# Fitting a helical minibinder to a NodB homology domain

The starting design is a 67-residue minibinder with three helices, and it has no clearly defined position on its target, a NodB homology domain-containing protein from unclassified Bacteroidota. Every structure and binding effect described here comes from computation, not measurement.

Target sequence: MKSVNKIMNAEKNIYLTFDDGPTPEVTLRVLALLKEYNAKATFFCLGKNVEQFPEIYNEILIQGHAVGNHSYSHLNGWITNNKKYFADVNKASVLIKSRLFRPPYGKLLPIQWFIIKKSYKIVFWTCLSKDYSEKINEEKILYRVKKASKNNAVIVFHDTIKASKKLLNILPEYLEFLKSENFNCVLIK

Starting binder sequence: QFESMDEAFRFMSQNLGDDELDRVFLRVGEALDKLGEFDTQEEMRAAQEKYMIAAAERVRARLEANQ

The two are predicted to dock like this:
Amino acid sequence: MKSVNKIMNAEKNIYLTFDDGPTPEVTLRVLALLKEYNAKATFFCLGKNVEQFPEIYNEILIQGHAVGNHSYSHLNGWITNNKKYFADVNKASVLIKSRLFRPPYGKLLPIQWFIIKKSYKIVFWTCLSKDYSEKINEEKILYRVKKASKNNAVIVFHDTIKASKKLLNILPEYLEFLKSENFNCVLIK
Amino acid sequence: QFESMDEAFRFMSQNLGDDELDRVFLRVGEALDKLGEFDTQEEMRAAQEKYMIAAAERVRARLEANQ
Repeated sequence: MKSVNKIMNAEKNIYLTFDDGPTPEVTLRVLALLKEYNAKATFFCLGKNVEQFPEIYNEILIQGHAVGNHSYSHLNGWITNNKKYFADVNKASVLIKSRLFRPPYGKLLPIQWFIIKKSYKIVFWTCLSKDYSEKINEEKILYRVKKASKNNAVIVFHDTIKASKKLLNILPEYLEFLKSENFNCVLIK
Repeated sequence: QFESMDEAFRFMSQNLGDDELDRVFLRVGEALDKLGEFDTQEEMRAAQEKYMIAAAERVRARLEANQ
């Protein structure tokens, strides 16, 4: 079975993901960087943002990226009544046509998981970049995502105003690193 | 003693009414949320499993005490 081992050893796929968009300017600048590096990504969008910025949402799709449901209001599943939580996810589903779902904060209760998995592929992560955090500088964020970069890693960034300065400063260098290491930036299907 | 989150979930679902189940789950979620951020999905799943199992064991003990 040398061919199977050879193929597995040669695979270097990475799943770049962006949560909480679309947002003006930030999402479009991320798209421009991804296009420059011929990278595809998956955007877990908030229904409220898609409703407000449908043209940016459409641009994500036009450029060949995947989208996923990230709820409408970014509710925390651990502290939200289940009926309210499901209603929020369903409200987003009207605007975001996808079988991919990522829970806000990565937080789901077992009943929520059981119900949502009937209609969605639930997508967690292997590395949270923390690009939104005021506690970690750009050099440390870059180190975190580089260190986590291995076959089938799922890296989370946030195309938000809060994260934008750190994200936009580190993303070009990170994409160059992925290119130099022969990673393929692929869609979550 | 429960060995997994799925086992704990099934036990509680089979033995509690919907309103009580919701209250247990919210209590577990609130306790977990106080732990703060998790760096990995594996850490988050491990914490959730631990707290869900503990909740199921408290439910079992209560039900056994009422027999």

Each trial alters the running best and is compared with it.

## The binder's second helix and the following loop

What does E30K do in helix 2, where the binder's Glu30 has no reliable contacts to describe? It is predicted to stabilize the complex and becomes the running best. The binder now takes a defined position, with Lys30 against the target's Ile79. Lysine's long hydrocarbon stem may suit that greasy neighbor, though the charge reversal could also matter.

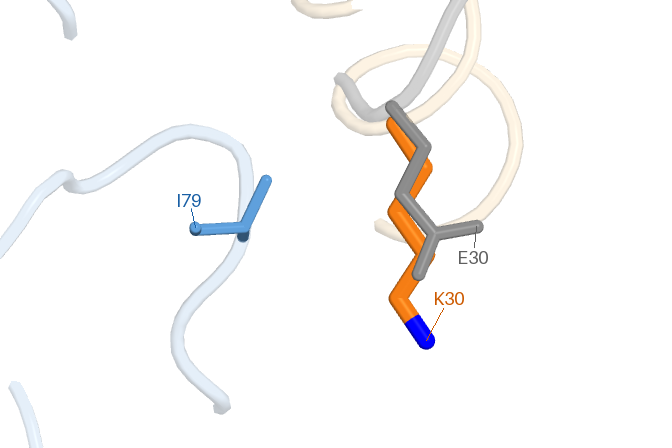
E30K beside the target's Ile79, with the old side chain gray, the new one orange and target residues blue. Here and below, any dashes link polar atoms that lie close in one sampled model; the text follows the consensus of the predictions, so the two can differ.

How does T40F fare in the loop, where Thr40 grazes the target's Trp125? The replacement is predicted to destabilize the complex and is dropped. Phe40 merely brushes the target's Thr126, although the binder's Met44 gains contact with Trp125. The ring probably buries too little surface to pay its way.

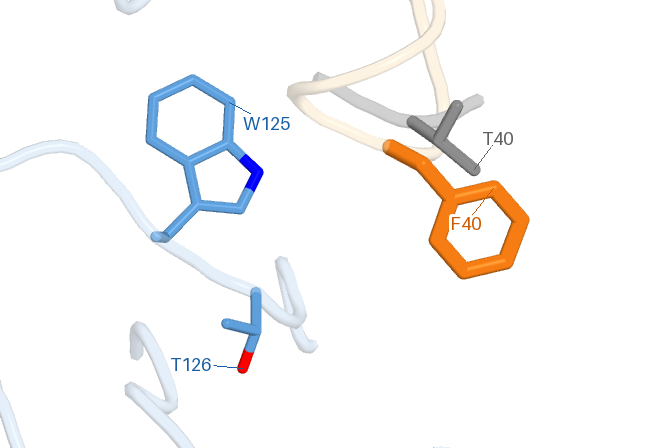
T40F with the target's Trp125 and Thr126.

What about E37I, at a loop glutamate that hydrogen-bonds to the target's Tyr132? A large destabilization is predicted, and the binder no longer settles in a clear position. Isoleucine's side chain cannot make that hydrogen bond, a likely cause.

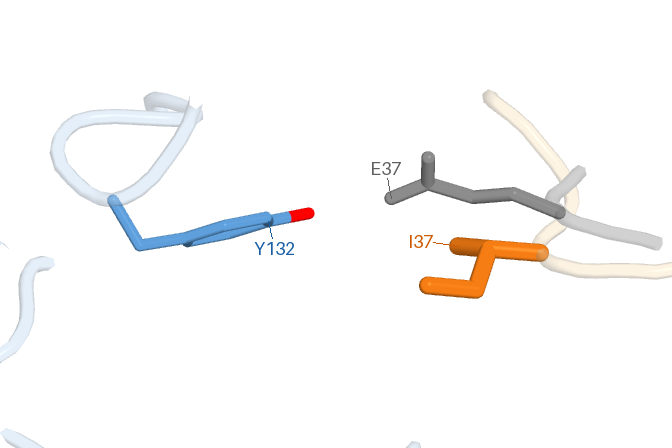
E37I next to the target's Tyr132.

And E37L, which puts leucine in place of the same partner of Tyr132? This too is predicted to destabilize the complex greatly, leaving the placement uncertain. Two differently branched hydrocarbons give one result, suggesting that the polar tip is what counts. Glu37 stays.

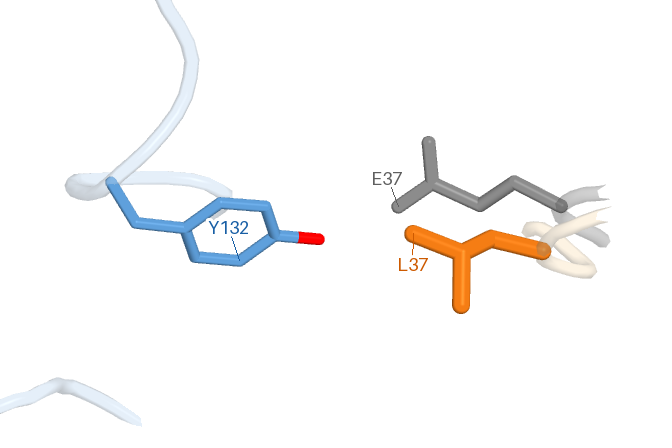
E37L next to the target's Tyr132.

What happens with G29I in helix 2, where Gly29 lightly touches the target's Trp78, Ile79 and Leu109? The complex is predicted to be far less stable, with no dependable binding arrangement. Glycine probably lets the helix approach closely, leaving no room for isoleucine, so it is retained.

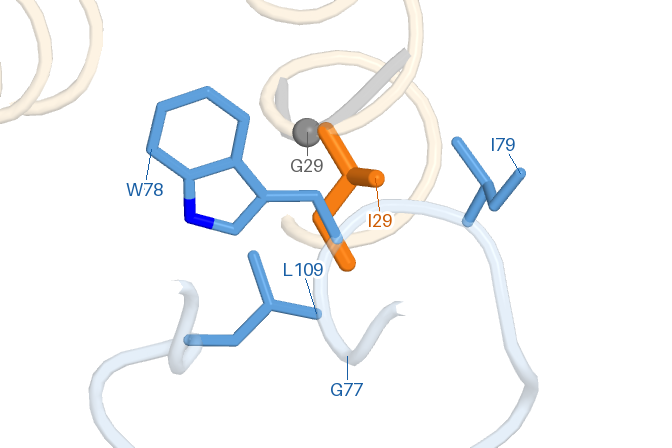
G29I laid onto the earlier design's pose, with the target's Gly77, Trp78, Ile79 and Leu109.

## The first and third helices and the start of the second

What comes of F9L/Q48V? Phe9, in helix 1, rests on the target's Pro110 and Ile111. Gln48, in helix 3, packs against the target's Trp78 and hydrogen-bonds to both it and the Leu108 backbone.

Together the replacements are predicted to stabilize the complex, and both enter the running best. Leu9 keeps only Pro110, while Val48 lies against Trp78 and Pro110 without hydrogen bonds. The binder's Asp22 also loses a hydrogen bond to the target's Asn82. These contacts do not explain the gain, and this trial alone cannot credit either replacement.

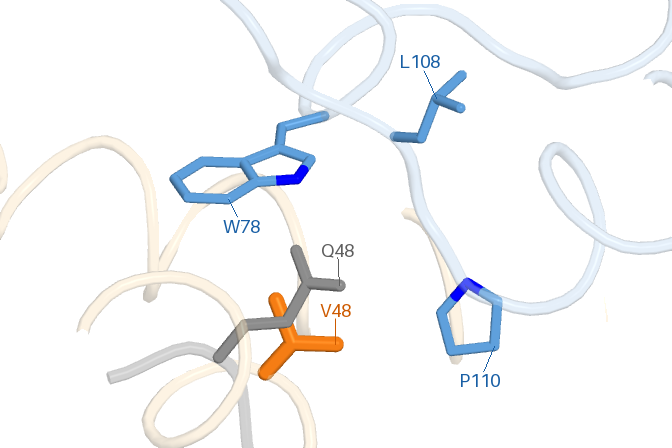
Q48V with the target's Trp78, Leu108 and Pro110.

Does D6N matter in helix 1, where Asp6 skims the target's Phe114? Predicted stability is essentially unchanged, so the running best stands. Asn6 makes the same faint contact, and the binder's Leu9 now also meets Phe114. The charge here seems unimportant.

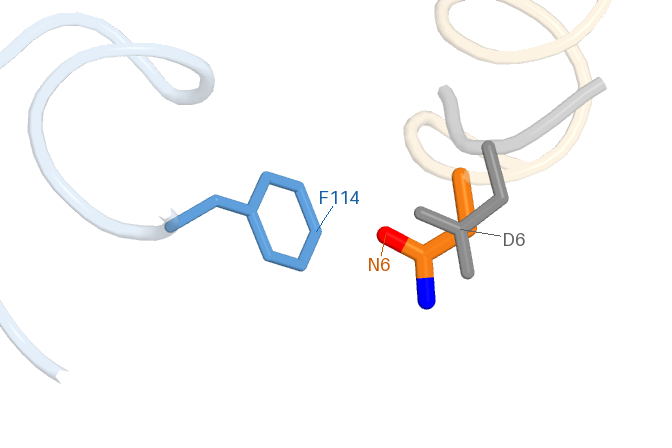
D6N near the target's Phe114.

How does the same swap play out as D22N in helix 2, where Asp22 now only grazes the target's Asn82? It is predicted to destabilize the complex and is set aside. Asn22 grazes the same residue, so the contacts offer no explanation. The negative charge may help, perhaps because this target is rich in lysines.

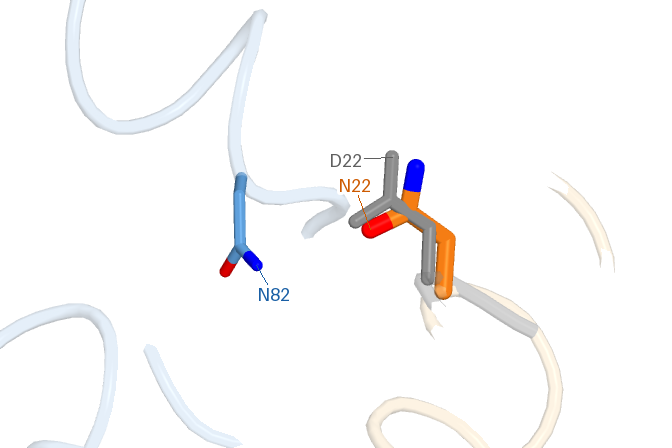
D22N near the target's Asn82.

What of D6E, which lengthens the side chain that skims the target's Phe114? The prediction is again neutral, and Asp6 remains. Glu6 has no lasting contact with the target, so this position probably lies at the fringe of the interface.

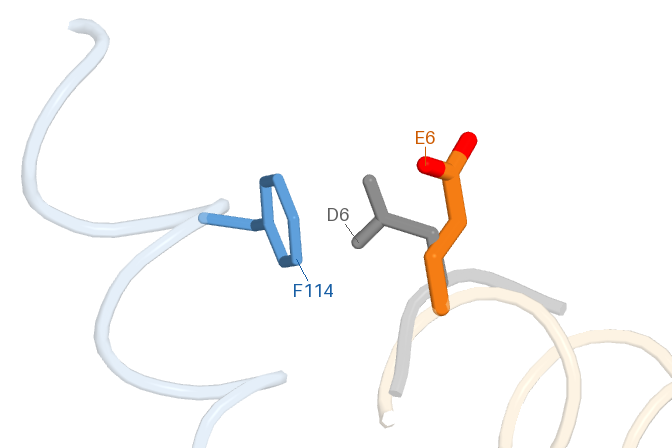
D6E near the target's Phe114.

## The middle of the second helix

What follows from D33Y? The binder's Asp33 hydrogen-bonds to the target's Asn76, packs against Ile79 and forms a salt bridge with Lys107. The replacement is predicted to destabilize the complex severely, and no clear pose survives. Tyrosine gives up the charge and adds bulk where a short carboxylate appears to serve two polar partners at once. Asp33 stays.

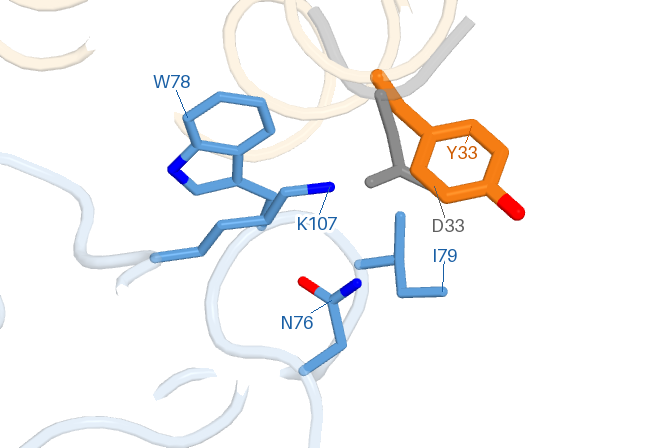
D33Y among the target's Asn76, Trp78, Ile79 and Lys107.

Where does L26P lead, given that Leu26 sits against the target's Ile79 and Thr80? A large loss of stability is predicted, so leucine is kept. Pro26 only brushes the target's Trp78, and the binder's Lys30 loses Ile79. Proline lacks the backbone NH that a helix relies on, so it probably distorts helix 2 besides removing leucine's packing.

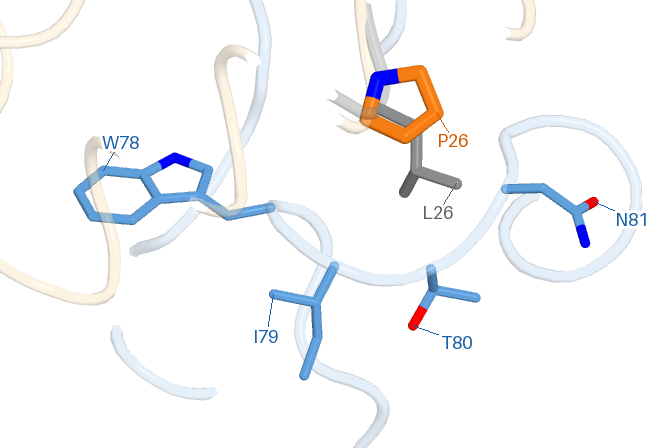
L26P with the target's Trp78, Ile79, Thr80 and Asn81.

How does G29F behave at the glycine that just meets the target's Trp78, Ile79 and Leu109? It is predicted to destabilize the complex strongly, leaving the binder's position unresolved, and is discarded. As with isoleucine, crowding is the likely reason: hydrophobic neighbors do not guarantee room for a hydrophobic side chain.

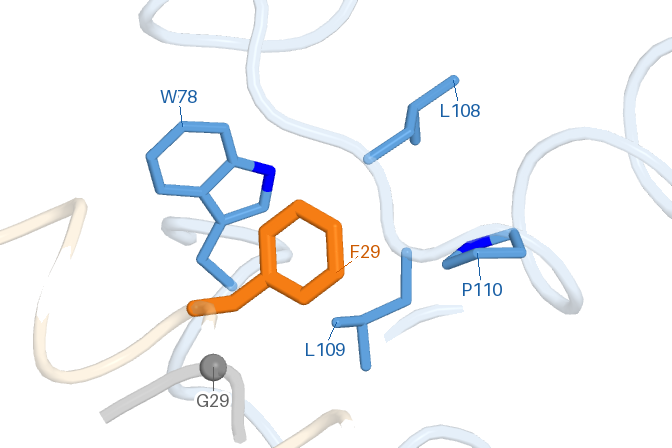
G29F with the target's Trp78, Leu108, Leu109 and Pro110.

## Around the target's Pro110 and Lys130

What does V48Q do, returning glutamine to the spot where Val48 lies against the target's Trp78 and Pro110? It is predicted to stabilize the complex greatly and becomes the running best. Gln48 hydrogen-bonds to Trp78, which valine's side chain cannot do. Elsewhere in the binder, Asp22 regains its bond to Asn82, and Phe25 picks up Pro110 as Met5 loses it.

This also untangles the earlier pair. The design now differs from the E30K design only by F9L, so the predicted gain belongs to Leu9, and valine was holding it back.

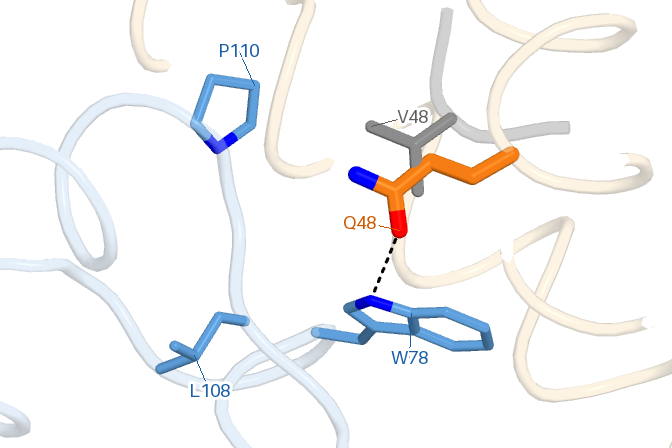
V48Q with the target's Trp78, Leu108 and Pro110.

What is the effect of F25E in helix 2, where Phe25 rests on the target's Pro110? The complex is predicted to be more stable, and the replacement joins the running best. Glu25 packs against Pro110 and Ile111 and hydrogen-bonds to the Ile111 backbone. Its carboxylate probably accepts a bond from an exposed NH at the start of that target helix, while its stem preserves the packing.

Three other binder residues gain contacts. Leu21 reaches Ile111, Lys30 forms a backbone-to-backbone hydrogen bond with Trp78, and Gln48 bonds to the Leu108 backbone.

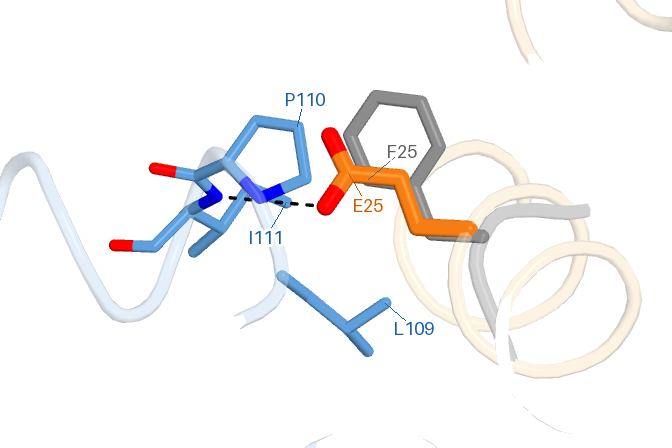
F25E with the target's Leu109, Pro110 and Ile111.

How about D39E in the loop, where Asp39 forms a salt bridge with the target's Lys130? No appreciable change in stability is predicted, and Asp39 stays. The longer Glu39 bridges to both Lys130 and Arg144, but the binder's Leu21 loses Ile111. The changes may cancel, or an extra salt bridge exposed to water may be worth little.

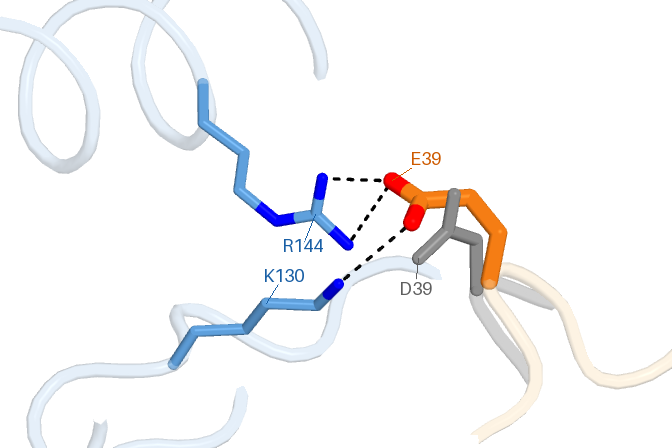
D39E with the target's Lys130 and Arg144.

## What this target wants from a binder

The best design overall carries F9L/F25E/E30K. It adopts a well-defined modelled pose and is predicted to form a far more stable complex than the starting design.

Final binder sequence: QFESMDEALRFMSQNLGDDELDRVELRVGKALDKLGEFDTQEEMRAAQEKYMIAAAERVRARLEANQ

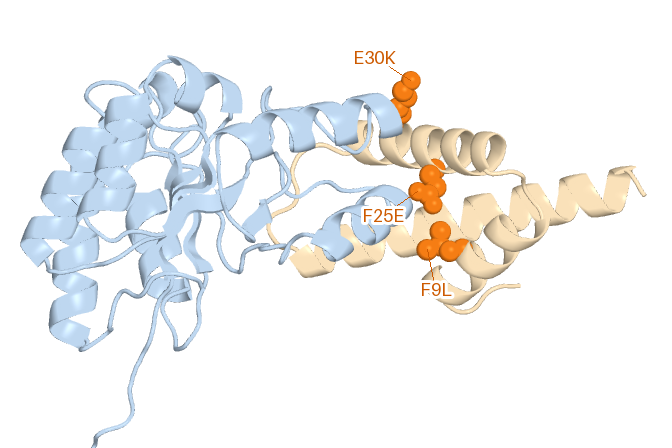
The whole final complex, with the target pale blue, the binder pale orange and the side chains that differ from the start as orange spheres.

The predictions favor a close fit around the target's Trp78 and Ile79. The binder's Leu26 and Lys30 cover Ile79, Gly29 apparently leaves room for close approach, and Leu32, Phe38 and Met44 pack against Trp78. Nearby, Leu9 and Met52 meet the target's Pro110, and Leu21 meets Ile111. Of these binder residues, Leu21, Leu32, Phe38, Met44 and Met52 are untested by replacement.

Around that packing, the predictions favor polar side chains with specific target partners: Glu25 for the Ile111 backbone, Asp33 for Asn76 and Lys107, Glu37 for Tyr132, and Gln48 for Trp78 and the Leu108 backbone. Asp22 is preferred to asparagine beside Asn82. Binder position 39 accepts either acid opposite Lys130, and position 6 tolerates both polar alternatives tried.

The predictions argue against bulk at binder position 29, proline at 26, phenylalanine at 40, and trading the polar side chains at 33, 37 or 48 for greasier ones.